# Side-chain replacements in a minibinder against a Dyadobacter DUF86 domain-containing protein

Target sequence: MKNNLGDPERLAHILEAIENIEMFLQNMDFAEFEISKLHLSATERQLEIIGEATASISSDTKLKFPEIEWQPIKRFRNIIAHEYFGVSTQILWGVVRKELPTLKLQIQNAIDHLNR

Starting binder: MRTEFDPADERYSIEELMSYSGAMLGFNILILEAGYNQAVRDGDEELQRRLAAAIERLKRKSEEYWARLAQ

Structure prediction before any mutation:
């Protein structure tokens, strides 16, 4: 089975996970995030979903959108599964607040192009 | 199924992780931190020093990237 049925759905799952993180952290600052096991765990779960979907996206699609840094995102899933209490919450906060918005726009662009 | 992936060892050199210049530098910092934690558990002091230096350099690169985009 070629990947056009799977890749748009995987991209949509990435977008949904980013939106879930945005919703979870709405009206929250770092001080609240840093000490909240609930929000840390929920955020890490969504990042894991992003990494899983990224790993499943076909090479053909990844080559069409080289501006997306696919490998760091895929690798991050494996780190969460193995080491999520050993990583800096300050860096994680920066990822979700500063880096995910860029990824969101890139994913939206990819979805728009594949739907044409 | 649990993975036994070691990001400091397996497939990505410190140099490769530091070559990224885009908006996803935070992901690479977290990968290097996991590698640092493994190097501590392994007692590999040379790798600890290399990873600590790489983490600090990448944090500065990330700060510069975001400062440049802000104005």
């Amino acid at each position: 089975m070629k990947n056009n049925l799977g890749d748009p759905e995987r991209l949509a799952h990435i977008l949904e996970a980013i939106e879930n993180i945005e919703m979870f952290l709405q009206n929250m600052d770092f001080a609240e995030f840093e000490i909240s096991k609930l929000h840390l765990s929920a955020t890490e779960r969504q990042l894991e979903i992003i990494g899983e979907a990224t790993a499943s996206i076909s090479s053909d699609t990844k080559l069409k959108f080289p501006e997306i840094e696919w490998q760091p995102i895929k690798r991050f899933r494996n780190i969460i599964a193995h080491e999520y209490f050993g990583v800096s919450t300050q860096i994680l906060w920066g990822v979700v607040r500063k880096e995910l918005p860029t990824l969101k726009l890139q994913i939206q662009n990819a979805i728009d192009h594949l739907n044409r | 199924m649990r993975t036994e992936f070691d990001p400091a060892d397996e497939r990505y050199s410190i140099e490769e992780l530091m070559s990224y210049s885009g908006a996803m530098l935070g992901f690479n910092i977290l990968i290097l931190e996991a590698g640092y934690n493994q190097a501590v558990r392994d007692g590999d002091e040379e790798l600890q020093r290399r990873l600590a230096a790489a983490i600090e350099r990448l944090k500065r690169k990330s700060e510069e990237y975001w400062a440049r985009l802000a104005q």

All structures here are computed, and each change in binding reflects a model's assessment of the variant's interface rather than a measurement.

## The second helix and the loop before it

Binding strength for the F5Y+I29K variant is predicted to be far lower than for the incumbent, the best design so far and at this point the starting binder. Binder Phe5 has no stable contact, while Ile29 rests against target Ile91. The variant cannot be placed reliably. A charge beside Ile91 is a plausible cause, but the two replacements are not separated.

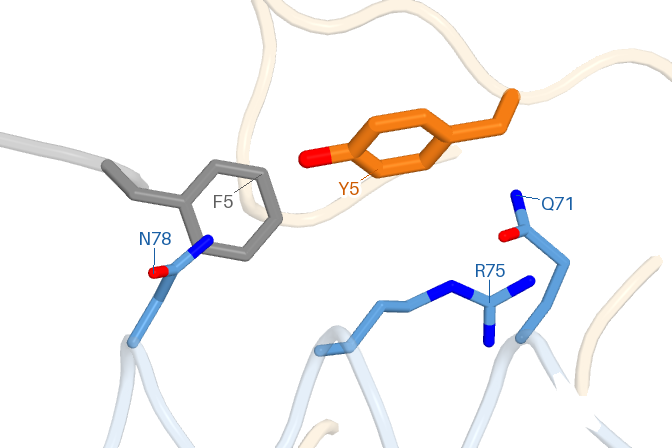
F5Y overlaid on the earlier pose near target Gln71, Arg75 and Asn78, with the old side chain gray, the new one orange and target residues blue. The close-ups each come from a single predicted structure, whose polar contacts are dashed; the discussion ignores those that don't recur across predictions.

For A34P, the computed call is binding greatly weakened relative to the incumbent. Binder Ala34 sits against target Ile79, and with proline the binding mode becomes uncertain. Proline lacks a backbone amide hydrogen and probably distorts the second helix.

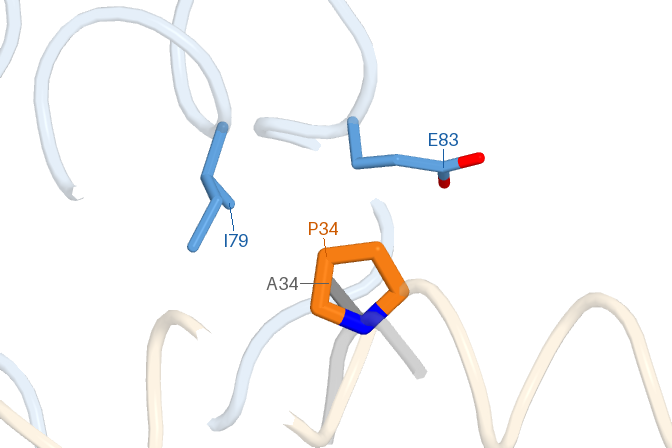
A34P overlaid on the earlier pose, with target Ile79 and Glu83.

Following M24W, predicted affinity decreases. In the loop before that helix, binder Met24 lies against target Glu69, Glu99 and Leu103. The tryptophan variant has no dependable placement, suggesting that a rigid double ring fits poorly where a flexible chain can adapt.

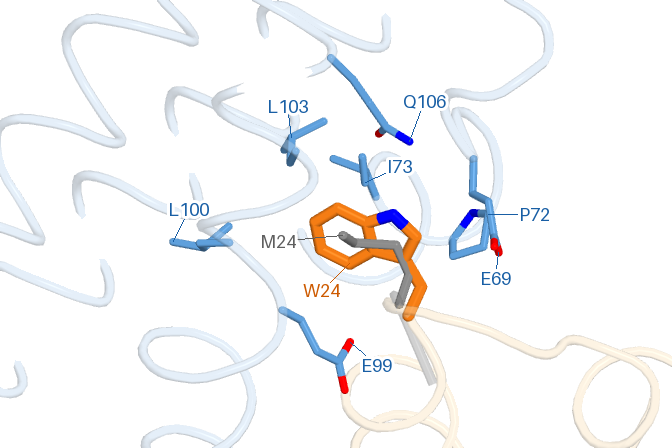
M24W with target residues including Glu69, Glu99 and Leu103.

I29M+A34R yields a binder modelled as about equivalent to the incumbent. Met29 keeps the contact with target Ile91. Arg34 still leans on target Ile79 and adds a salt bridge to Glu83, while binder Leu30 loses target Leu92. The new bridge comes with no net gain, and the pair is dropped.

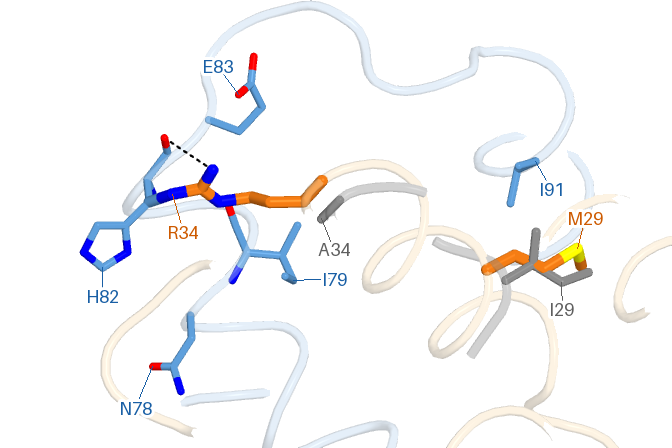
I29M+A34R with target residues including Ile79, Glu83 and Ile91.

The L25H variant is expected to bind about as tightly as the incumbent. Binder Leu25 only grazes target Glu99, whereas His25 makes a backbone hydrogen bond to it. Binder Ala8, Glu10 and Tyr12 gain contacts with target His82, Asn78 and Arg75, respectively, but binder Ala23 loses Thr102 and Met24 loses Glu99. These changes may cancel, and Leu25 stays.

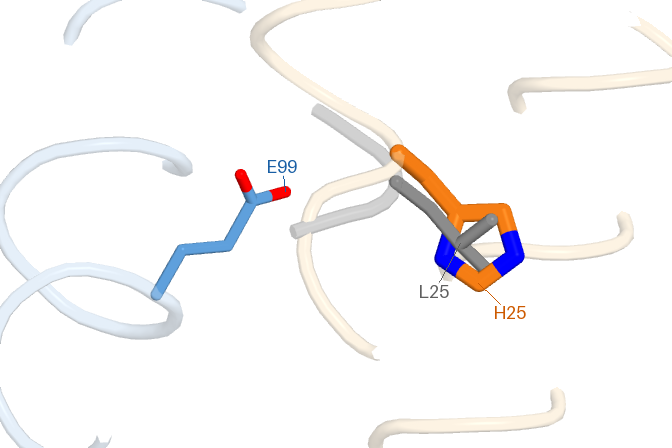
L25H beside target Glu99.

## The second and third helices

If R41K+W66Q is introduced, predicted binding stays about the same. Neither arginine nor lysine at binder position 41 holds a contact. On the third helix, Trp66 lies against target Lys98 and Glu99, and Gln66 keeps only Lys98. The large ring appears dispensable here, though the incumbent retains it.

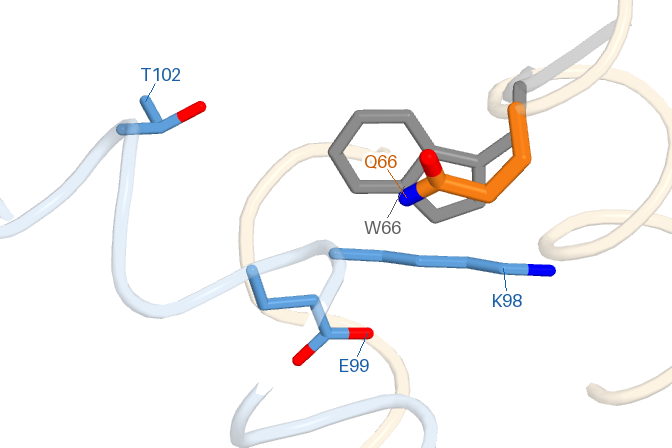
W66Q with target Lys98, Glu99 and Thr102.

Modelled binding strength for N28A+L30F falls far below the incumbent's. Binder Asn28 touches target Pro72, and Leu30 nestles among target Phe76, Val87, Ile91 and Leu92. The variant finds no reliable docking position. Phenylalanine may be too bulky for that hydrophobic pocket, although this step alone cannot assign the loss.

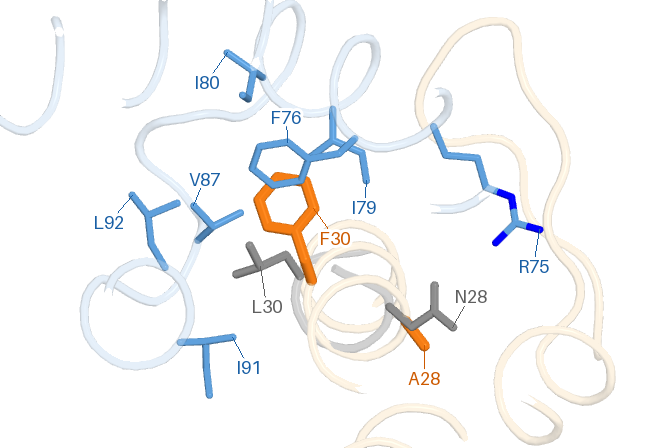
N28A+L30F overlaid on the earlier pose, with target residues including Phe76, Val87, Ile91 and Leu92.

For R41K alone, the computed call is binding essentially unchanged. Both side chains are positive and neither engages the target steadily, so the replacement has little to alter and is not kept.

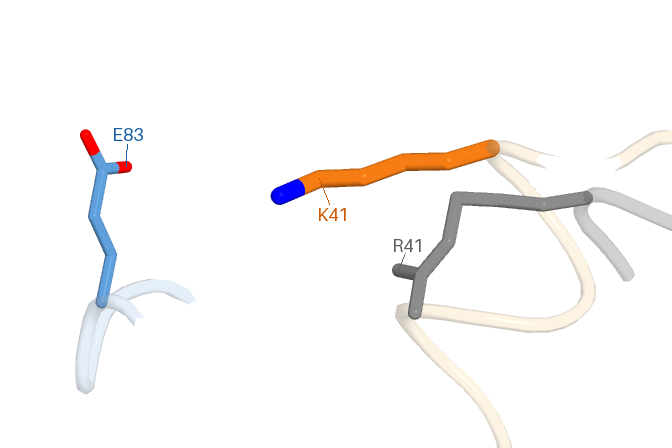
R41K near target Glu83.

Following A34E, predicted affinity decreases. Glu34 gives up alanine's contact with target Ile79, while binder Asn28 loses Pro72 and Ile31 loses Ile79. Since the much larger arginine is tolerated here alongside I29M, repulsion from target Glu83 is a likelier explanation than size.

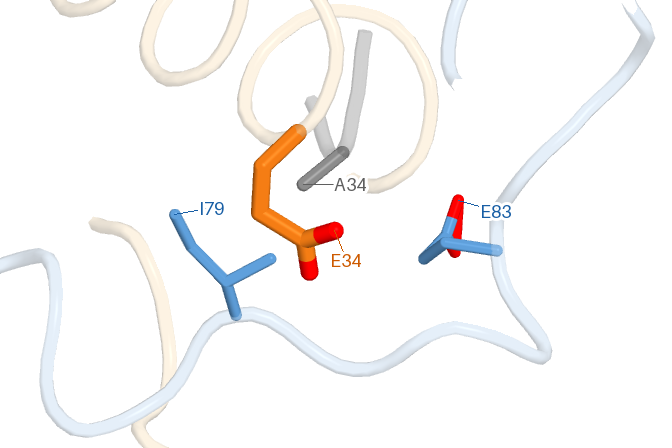
A34E with target Ile79 and Glu83.

N37D yields a binder modelled as much looser than the incumbent. Binder Asn37 hydrogen-bonds to the backbone of target Gly86, and the aspartate variant cannot be positioned with confidence. The side chains are similar in shape, so the loss of asparagine's hydrogen-bond donor, or the added negative charge, is probably responsible.

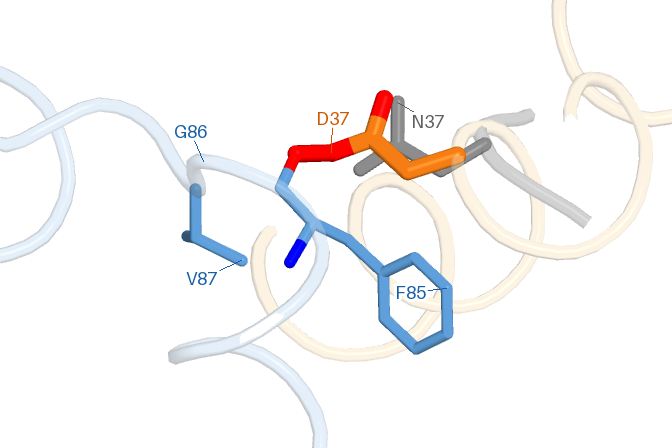
N37D with target Phe85, Gly86 and Val87.

The N28A+L47A variant is expected to bind about as tightly as the incumbent and is set aside. Ala28 only brushes target Pro72, where Asn28 makes fuller contact, and binder position 47 has no steady partner before or after. This tolerance of N28A points to L30F as the likely problem in the earlier pair.

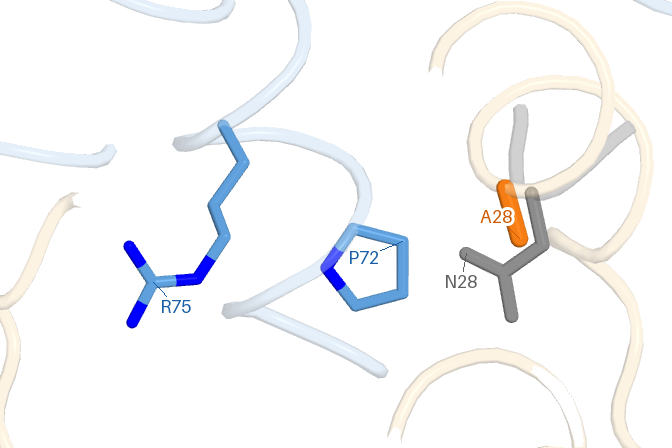
N28A with target Pro72 and Arg75.

If F5L+F27L is introduced, predicted binding stays roughly level, and the incumbent stands. Binder position 5 remains unengaged. Phe27 reaches into a hydrophobic pocket of target Leu47, Pro72, Ile73, Phe76, Val95 and Leu100, whereas Leu27 keeps only Phe76. The contacts do not explain why so much can be given up, but an aromatic ring seems unnecessary.

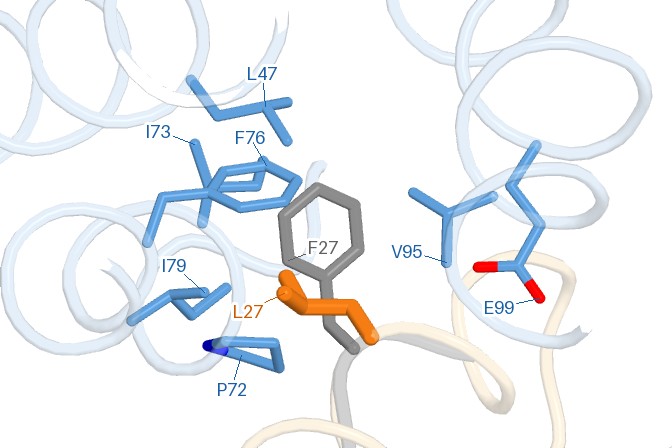
F27L with target residues including Pro72, Ile73, Phe76 and Val95.

Binding strength for I31E is predicted to be lower than for the incumbent. Binder Ile31 lies against target Arg75 and Ile79, and the glutamate variant has no trustworthy placement. Despite the nearby positive charge, this spot apparently suits a nonpolar group that can cover Ile79 and the carbon stretch of Arg75.

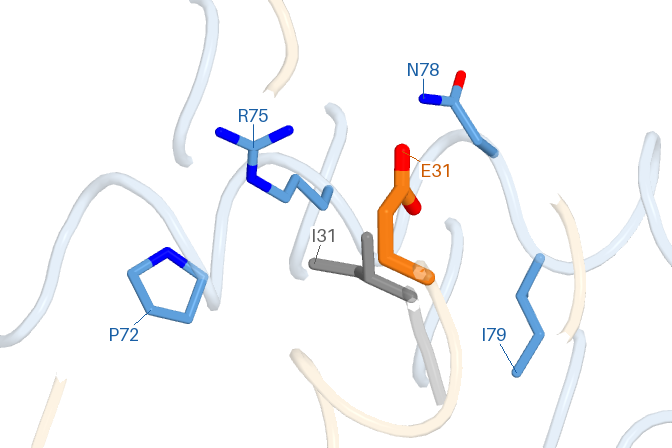
I31E with target Pro72, Arg75, Asn78 and Ile79.

## The strands and the helical face

For P7V, the computed call is improved binding. Pro7, in the binder's first strand, has no stable partner, but Val7 meets target Ile79. Binder Ala8 also gains contact with target Asn78 and His82, and Glu10 hydrogen-bonds to Asn78. Valine suits strands and may help this segment settle on the target. L25H brings some of the same neighboring contacts without benefit, so the direct contact with Ile79 may matter. The P7V variant becomes the incumbent.

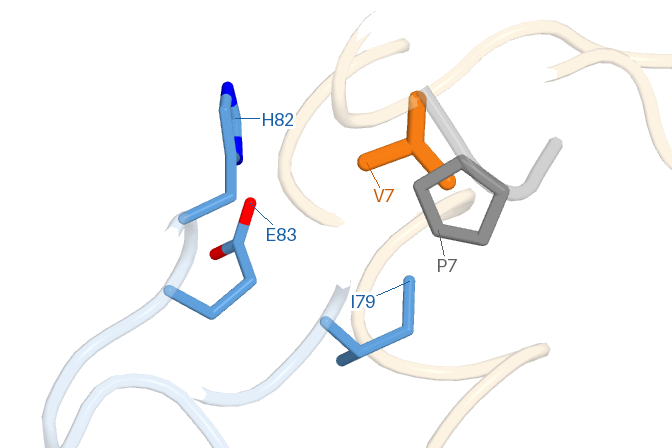
P7V with the old binder overlaid on the new pose, near target Ile79, His82 and Glu83.

Following F27M, predicted affinity increases over that of the P7V incumbent. Met27 keeps target Pro72, Ile73, Phe76 and Val95, lets go of Leu47 and Leu100, and adds a backbone hydrogen bond to Glu99. Elsewhere, binder Ala8 loses Asn78 and Tyr12 loses Ile79. Methionine may fit the pocket more easily than the rigid ring while reaching farther than leucine. F27M is carried forward.

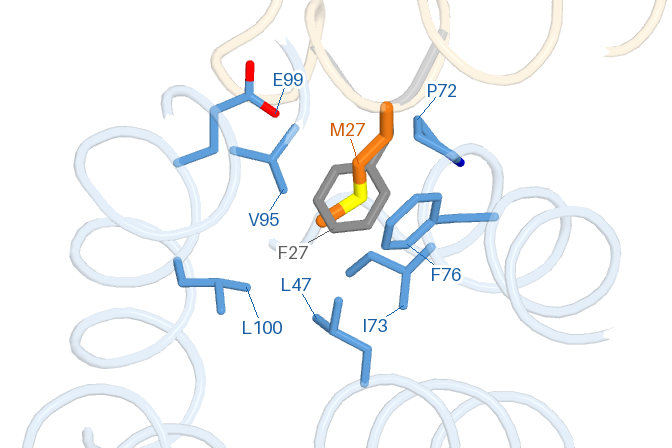
F27M with target residues including Pro72, Ile73, Phe76, Val95 and Glu99.

S62R yields a binder modelled as looser than the incumbent. Ser62, on the binder's third helix, has no steady contact. Arg62 hydrogen-bonds to the backbone of target Ile91, touches Gly94 and forms a salt bridge with Glu99. However, the binder shifts. Its Ser21 and Gly22 gain backbone hydrogen bonds to target Glu69 as Tyr20 and Met24 lose their hold on it, and target Ile73 passes from Met27 to Met24. In this background, the rearrangement may cost more than arginine adds.

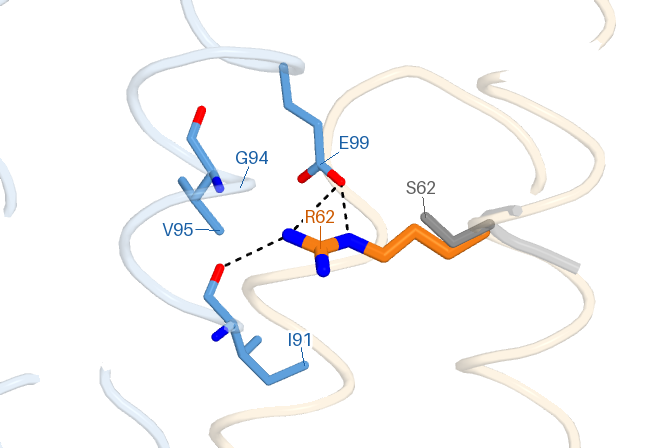
S62R with target Ile91, Gly94, Val95 and Glu99.

The E33L variant is expected to bind far less tightly than the incumbent. In the starting design, binder Glu33 rests on target Ser88 and hydrogen-bonds to its backbone. Leu33 merely skims Ser88 and Ile91. Its side chain cannot form that bond, which suggests this edge of the interface needs a polar partner.

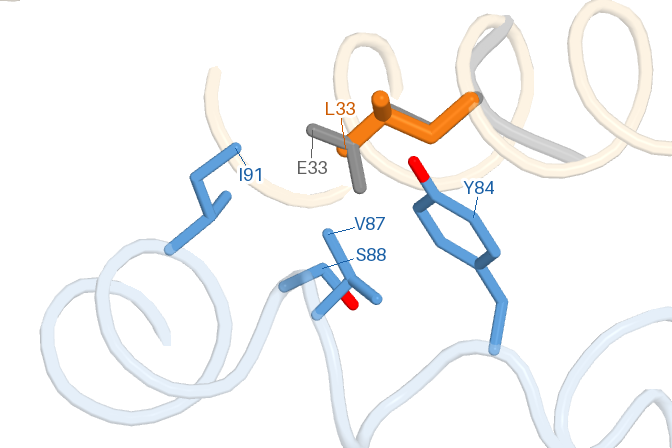
E33L with target Tyr84, Val87, Ser88 and Ile91.

If Y12I+S62R is introduced, binding is predicted to improve. In the binder's second strand, Ile12 keeps tyrosine's contact with target Arg75 but drops its hydrogen bond to Asn78. Arg62 again engages target Ile91, Gly94 and Glu99, salt bridge included. Binder Ala8 regains Asn78, Glu10 meets Arg75, and Gly22 makes a backbone hydrogen bond to Glu69. Meanwhile, Tyr20 loses its hydrogen bond to Glu69, and Met24 and Met27 lose Glu99.

Y12I is the only difference from the S62R variant, so it accounts for the reversal, perhaps by letting the strand accommodate the arginine's new grip. It is never tried alone, which leaves arginine's own contribution unknown. Both replacements are kept.

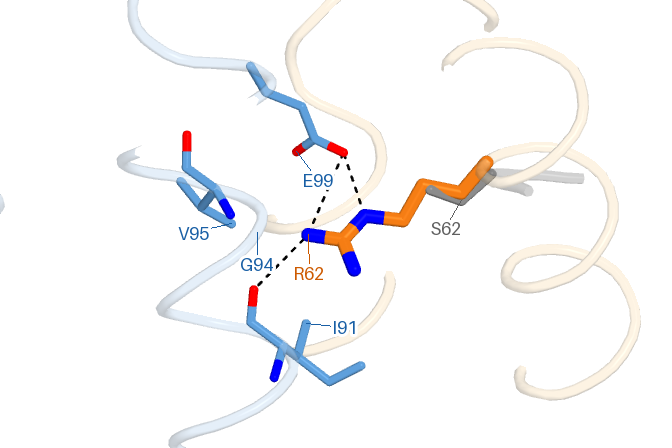
S62R in the Y12I+S62R variant, with target Ile91, Gly94, Val95 and Glu99.

## The complete interface

The best design overall is P7V+Y12I+F27M+S62R. It has a confidently modelled interface and is predicted to bind far better than the starting binder.

Final binder: MRTEFDVADERISIEELMSYSGAMLGMNILILEAGYNQAVRDGDEELQRRLAAAIERLKRKREEYWARLAQ

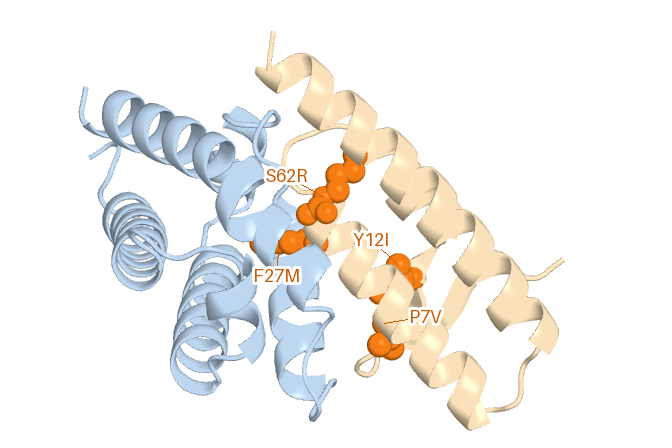
The final complex, with the target pale blue, the binder pale orange and the side chains that differ from the start as orange spheres.

The predictions favor a hydrophobic binder face with well-fitted, mostly aliphatic side chains. Met27 sits against target Ile73, Phe76 and Val95, with flexible Met24 nearby. Leu30 fills the pocket around target Val87 and Leu92, Ile29 covers Ile91, and Val7, Ile31 and Ala34 gather around Ile79.

Around this core, the models favor complementary polar groups. Binder Glu10 and Glu16 pair with target Arg75, the loop backbone bonds to Glu69, and Arg62 pairs with Glu99, an arrangement that succeeds only when accompanied by Ile12. Binder Glu33 and Asn37 are worth preserving given how their replacements fare, although neither shows a steady contact in the final model.

The predictions argue against proline at binder position 34, tryptophan at 24, leucine at 33 and negative charge at 31, 34 or 37. Less certainly, they disfavor phenylalanine at 30 and lysine at 29. An added salt bridge or hydrogen bond is not enough by itself, and appears to help only when the rest of the interface can accommodate it.